How does an antibody grip a small surface where acidic side chains, exposed backbone and greasy patches lie side by side? Charges need partners, buried polar groups need hydrogen bonds, and hydrocarbon needs a close fit. Our target is the PRC barrel domain of the ribosome maturation factor RimM from Neisseria gonorrhoeae.

The target sequence: EDEYYWADLVGMTVVNKDDTVLGKVSNLMETGANDVLMIDGEHGQILIPFVSQYIETVDTGSKTITADWGLDY

We start from this antibody Fv: VH: QVQLQESGPGLVKPSETLSLTCTVSGSISKHDYWHWVRQPPGKGLEGLGVIMPEDAAYYNSALMSRVTISKDNSKSQVSLKMSSLTAADTAVYYCARAGSYGLMDVWGQGTTVTVSS VL: DIQMTQSPSSLSASLGDRVTISCSASQGINKYLNWYQQKPDGTVKLLIYYTSNLASGVPSRFSGSGSGTDYTLTISSLQPEDIATYYCQQPLLLTLTFGGGTKLEIK

Every structure and every change in binding here comes from a computer prediction, with nothing measured at the bench. Numbering runs sequentially along each chain, without an antibody scheme. Each variant is built on, and compared with, the best design so far, which I call the parent sequence.

## Variant 1: Heavy-chain 31 and 100

We begin with heavy-chain H31E and S100G, and the predicted verdict is strongly detrimental. In the parent, H31 rests against target W69 and G70, while S100 lies on target L71 and hydrogen-bonds to D72. The variant has no reliable placement. Glycine removes a hydroxyl and loosens the loop, which could matter, but we cannot separate the two substitutions.

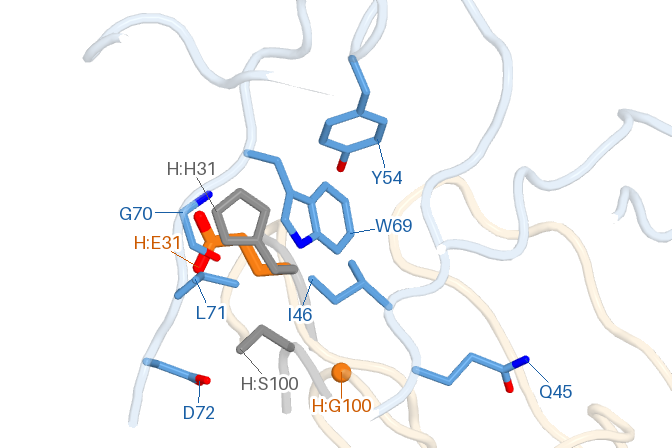
Heavy-chain S100G and H31E, laid onto the parent's pose near target W69 to D72, with old side chains gray, new ones orange and target residues blue. Here and below, any dashes link polar atoms that lie close in one sampled model; the discussion ignores those that don't recur across predictions.

## Variant 2: Light-chain 30 and 50

The binder with light-chain N30H and Y50M is predicted to underperform the parent sequence. N30 only grazes target D40, and histidine finds no lasting contact. Y50 covers target H43 and G44, whereas methionine keeps only H43. A flat ring may suit the exposed backbone at a glycine better than a flexible chain does.

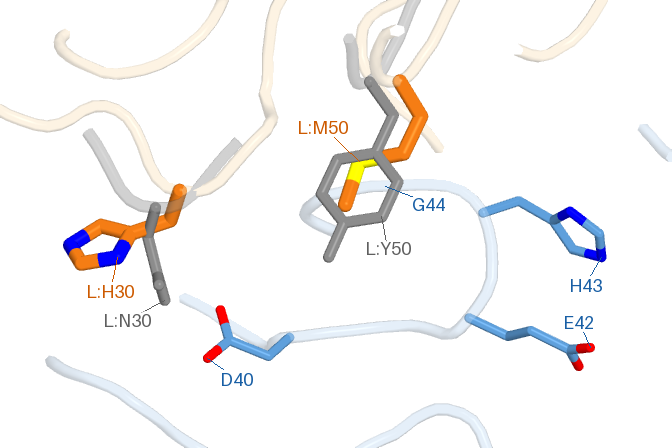
Light-chain Y50M and N30H beside target D40, H43 and G44.

## Variant 3: Heavy-chain 33 and 99, light-chain 94

For heavy-chain Y33F and G99L with light-chain L94F, predicted binding goes sharply downward. Y33 normally hydrogen-bonds to the backbone of target L47 and leans on L47 and W69; phenylalanine lacks the hydroxyl for that bond. The other substitutions add bulk near target D72 and at M29 and L47. With no dependable pose, each remains a suspect.

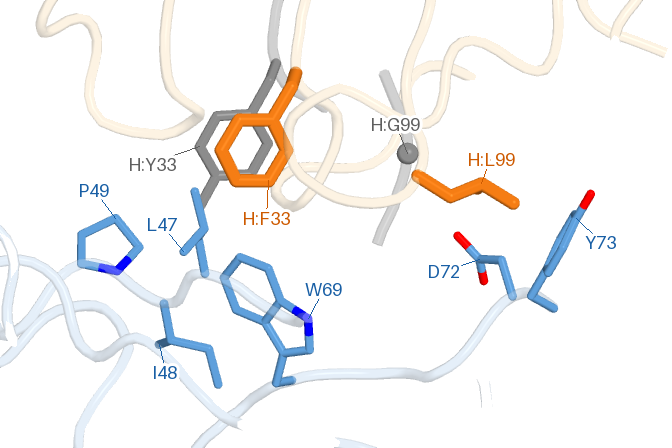
Heavy-chain Y33F and G99L near target L47, W69 and D72.

## Variant 4: Heavy-chain 31, light-chain 32 and 94

With heavy-chain H31N and light-chain Y32T and L94R, predicted affinity decreases, and the pose is uncertain. Besides replacing the histidine at target W69, we lose a tyrosine that bonds to target D40 and covers G44 and Q45. We also put a charge where leucine meets target M29 and L47, plausibly a poor match for those greasy residues.

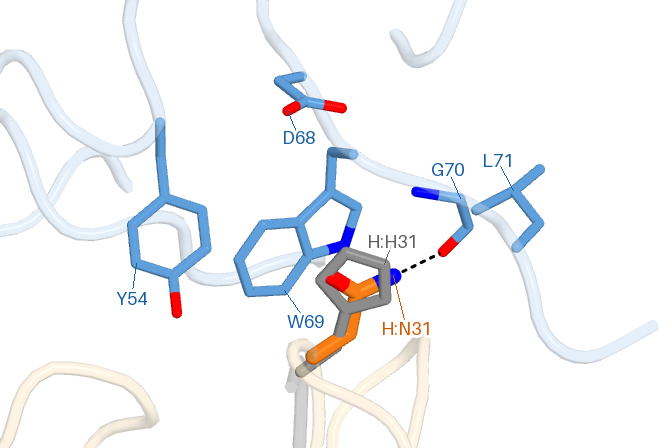
Heavy-chain H31N near target W69 and G70.

## Variant 5: Heavy-chain 100, light-chain 93

Heavy-chain S100F with light-chain L93Q comes out as detrimental in the prediction. Phenylalanine reaches target H43, G44, I46 and L71, but gives up serine's hydrogen bonds to D72, and heavy-chain Y101 loses L71. Glutamine drops a faint contact with target M29. The added packing apparently does not cover these losses.

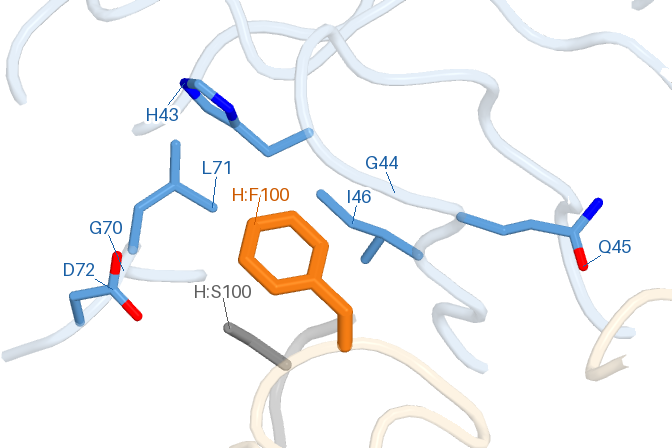
Heavy-chain S100F among target H43, I46, L71 and D72.

## Variant 6: Heavy-chain 54, light-chain 91

The binder with heavy-chain E54Y and light-chain P91E roughly matches the parent in predicted binding. The new tyrosine extends from target P49 to V51, Q53 and Y54, and hydrogen-bonds to Q53. Light-chain position 91 just brushes target Q45 either way. The contacts do not explain why nothing is gained, and we keep the starting sequence.

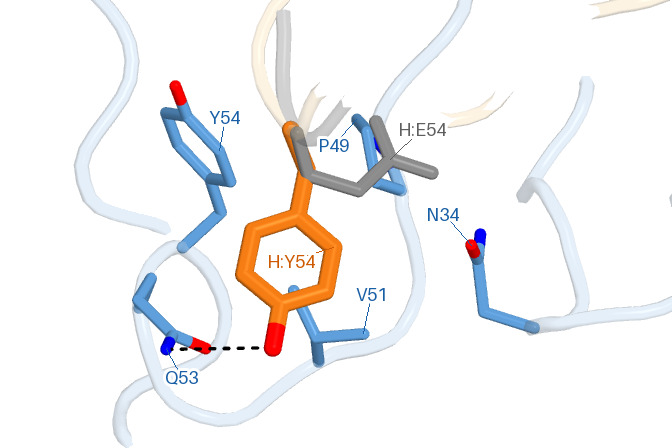
Heavy-chain E54Y by target P49, V51, Q53 and Y54.

## Variant 7: Heavy-chain 29 and 31, light-chain 92

Combine heavy-chain S29Y and H31E with light-chain L92G, and predicted binding moves upward. E31 stays on target W69 and adds a hydrogen bond to the backbone of G70, where a carboxylate can accept from an amide. Y29 has no stable contact yet. G92 sheds marginal contacts with target M38 and Q45, while light-chain L93 takes over from L94 on target L47.

All three substitutions enter the parent sequence and share the credit. H31E is evidently tolerable, which turns suspicion in variant 1 toward S100G.

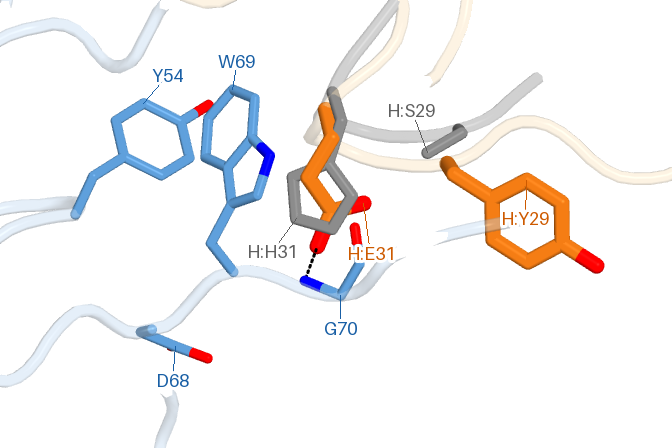
Heavy-chain H31E and S29Y near target Y54, W69 and G70.

## Variant 8: Heavy-chain 31, 33 and 100

With heavy-chain E31V, Y33H and S100Q, expected affinity falls far below the new parent's. No convincing pose emerges, so we can only reason from the old contacts. Valine's side chain cannot bond to target G70, histidine may fall short of the L47 backbone, and glutamine may be too long for serine's place beside D72.

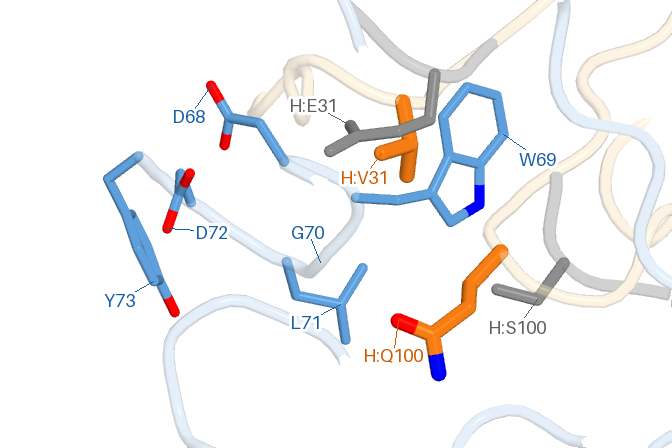
Heavy-chain S100Q and E31V near target W69, G70 and D72.

## Variant 9: Heavy-chain 52 and 100, light-chain 32

For heavy-chain M52R and S100M with light-chain Y32N, the computed verdict is severely detrimental, again without a trustworthy pose. Arginine brings a charge to methionine's spot against target T31. M100 has no hydroxyl to offer target D72, and N32 has no ring to lay across target G44 and Q45. Any of these could contribute.

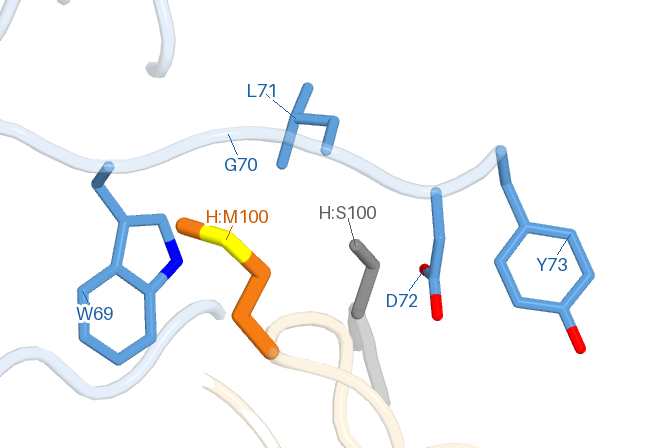
Heavy-chain S100M, laid onto the parent's pose, beside target L71 and D72.

## Variant 10: Heavy-chain 31 and 103, light-chain 50

The binder with heavy-chain E31N and L103F and light-chain Y50Q is predicted to trail the parent. Asparagine preserves glutamate's contacts with target W69 and G70, so that bond seems not to need a charge. However, F103 loses leucine's contact with target Y73, and heavy-chain K30 leaves target Y54. Q50 holds target H43 but loses G44, just as methionine does there.

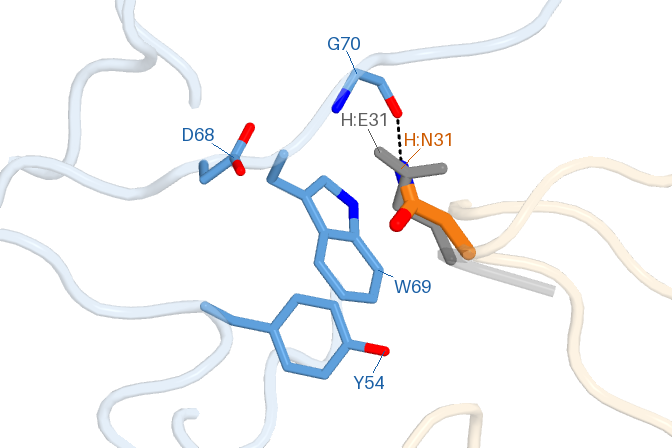
Heavy-chain E31N beside target W69 and G70.

## Variant 11: Heavy-chain 56 and 58

Heavy-chain A56I and Y58F send predicted binding upward. Alanine hardly reaches target T31 and A33, while isoleucine fits against T31, V36 and P49. Phenylalanine turns tyrosine's glancing contact with target M29 into packing on M29 and T31. Nearby, heavy-chain M52 gains target L47, and P53 gains P49 and W69.

Fuller burial of this largely nonpolar patch probably outweighs the lost hydrogen bond between light-chain Y32 and target D40. Both substitutions are carried forward.

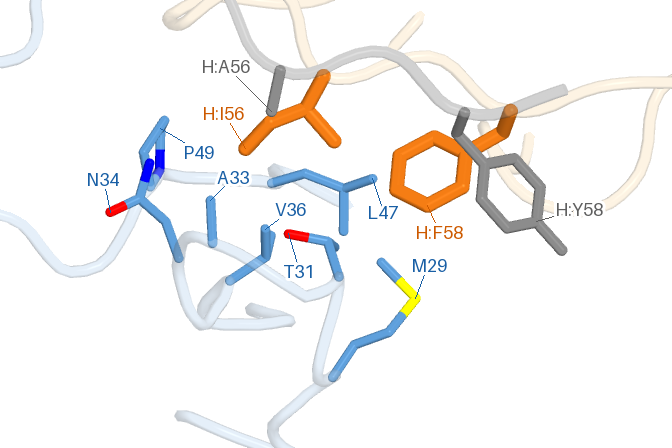
Heavy-chain A56I and Y58F against target M29, T31, V36 and P49.

## Variant 12: Heavy-chain 101, 103 and 105

With heavy-chain Y101L, L103I and D105I, modelled affinity drops steeply. Y101 spans target G41 through G44, plus I46 and L71; leucine retains only H43, G44 and I46. I103 merely skims target H43, and I105 touches target Y73 without aspartate's hydrogen bond. Light-chain Y32 and Y49 also lose target H43, suggesting that the damage spreads across both chains.

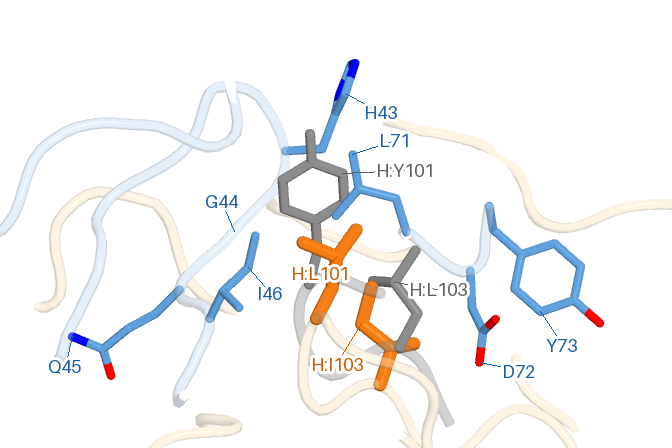
Heavy-chain Y101L and L103I near target H43, G44, I46 and L71.

## Variant 13: Heavy-chain 31, 52 and 100

Heavy-chain E31M, M52W and S100E are judged strongly detrimental to predicted binding. Tryptophan keeps methionine's contacts with target V36, L47 and P49 and bonds to the L47 backbone. But the pose shifts, and heavy-chain Y33 loses its own bond there, perhaps crowded by the larger ring. M31 forfeits the bond to target G70. E100 keeps serine's contacts, though it brings a negative charge near target D72.

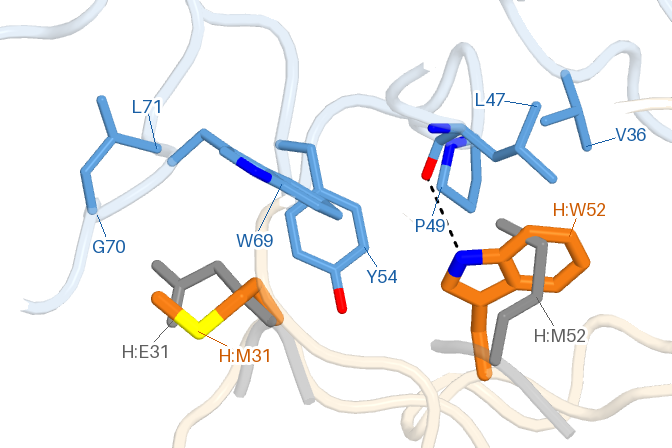
Heavy-chain M52W and E31M near target V36, L47, P49 and W69.

## Variant 14: Heavy-chain 33 and 101, light-chain 93

The binder with heavy-chain Y33G and Y101S and light-chain L93V is expected to bind less well than the parent. Glycine abandons target L47 and W69, and serine leaves only fleeting contacts where Y101 covers a broad surface. V93 trades target L47 for M29, M38 and a backbone bond to Q45, apparently too little to replace two aromatic rings.

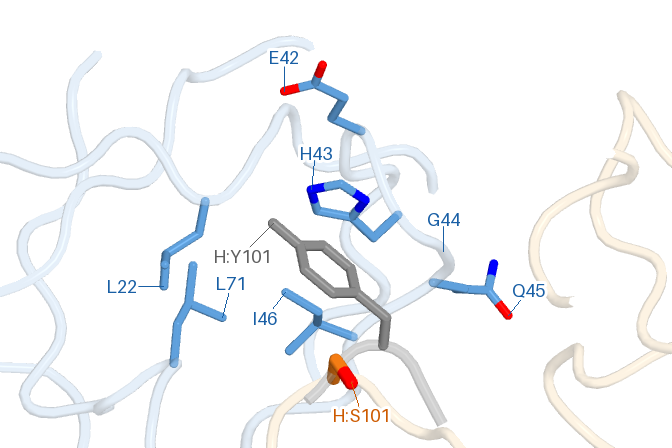
Heavy-chain Y101S near target H43, G44, Q45 and I46.

## Variant 15: Heavy-chain 101, light-chain 32

For heavy-chain Y101N with light-chain Y32G, the predicted direction is steeply downward. Asparagine scarcely meets target H43 and D72. Glycine loses Y32's packing on target H43 and G44 and its bond to the G41 backbone. Both tyrosines cover the same turn of the target, so removing them together likely leaves it poorly held.

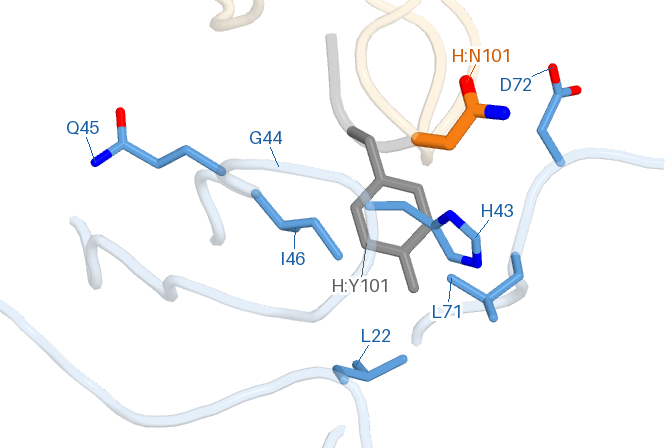
Heavy-chain Y101N near target H43, G44, I46 and D72.

## Variant 16: Heavy-chain 99, light-chain 53 and 91

With heavy-chain G99R and light-chain N53R and P91S, predicted affinity increases. G99 has no lasting contact, but R99 hydrogen-bonds to the backbone of target G70 and L71 and lies against Y73. Where N53 only grazes target H43, R53 forms a salt bridge with E42 and hydrogen-bonds to H43 and the E42 backbone. S91 lightly touches target Q45.

Meanwhile, heavy-chain Y101 leaves target G41, E42 and H43 for L47 and a backbone-to-backbone bond with Q45. Long, positive hydrogen-bond donors plausibly suit this acidic target, though no substitution is tested alone. We keep all three.

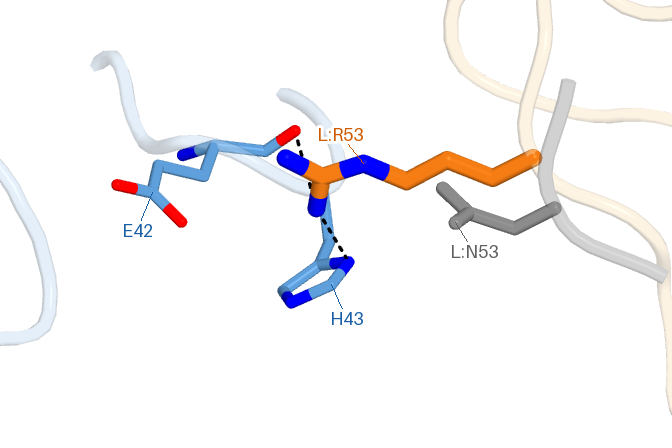
Light-chain N53R beside target E42 and H43.

## What this target wants

Variant 16 is the best design overall, with a confidently modelled interface and far better predicted binding than the start. It carries heavy-chain S29Y, H31E, A56I, Y58F and G99R, and light-chain N53R, P91S and L92G.

Its sequence: VH: QVQLQESGPGLVKPSETLSLTCTVSGSIYKEDYWHWVRQPPGKGLEGLGVIMPEDIAFYNSALMSRVTISKDNSKSQVSLKMSSLTAADTAVYYCARARSYGLMDVWGQGTTVTVSS VL: DIQMTQSPSSLSASLGDRVTISCSASQGINKYLNWYQQKPDGTVKLLIYYTSRLASGVPSRFSGSGSGTDYTLTISSLQPEDIATYYCQQSGLLTLTFGGGTKLEIK

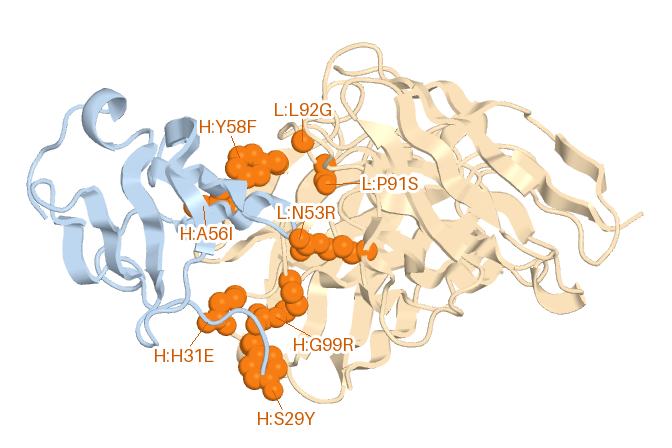
The whole final complex, with the target pale blue, the binder pale orange and side chains that differ from the start as orange spheres.

The predictions favor nonpolar side chains at heavy-chain 52, 56 and 58, covering target M29, T31, V36, L47 and P49. They favor tyrosines at heavy-chain 33 and 101 along the target's Q45 to L47 strand, and at light-chain 32 and 50 around its D40 to G44 turn.

Around that packing, they favor matched polar partners. These are an acceptor at heavy-chain 31 for the target's G70 backbone, arginine at heavy-chain 99 for the G70 and L71 backbone, lysine at heavy-chain 30 for target D68, and arginine at light-chain 53 for target E42.

They argue against replacing those four tyrosines or putting bulk or charge at heavy-chain 52. Every variant replacing heavy-chain S100 also fares worse, although that serine is not among the final design's main contacts. Because substitutions always come in groups, these preferences are inferences, and added contacts alone are no promise of better predicted binding.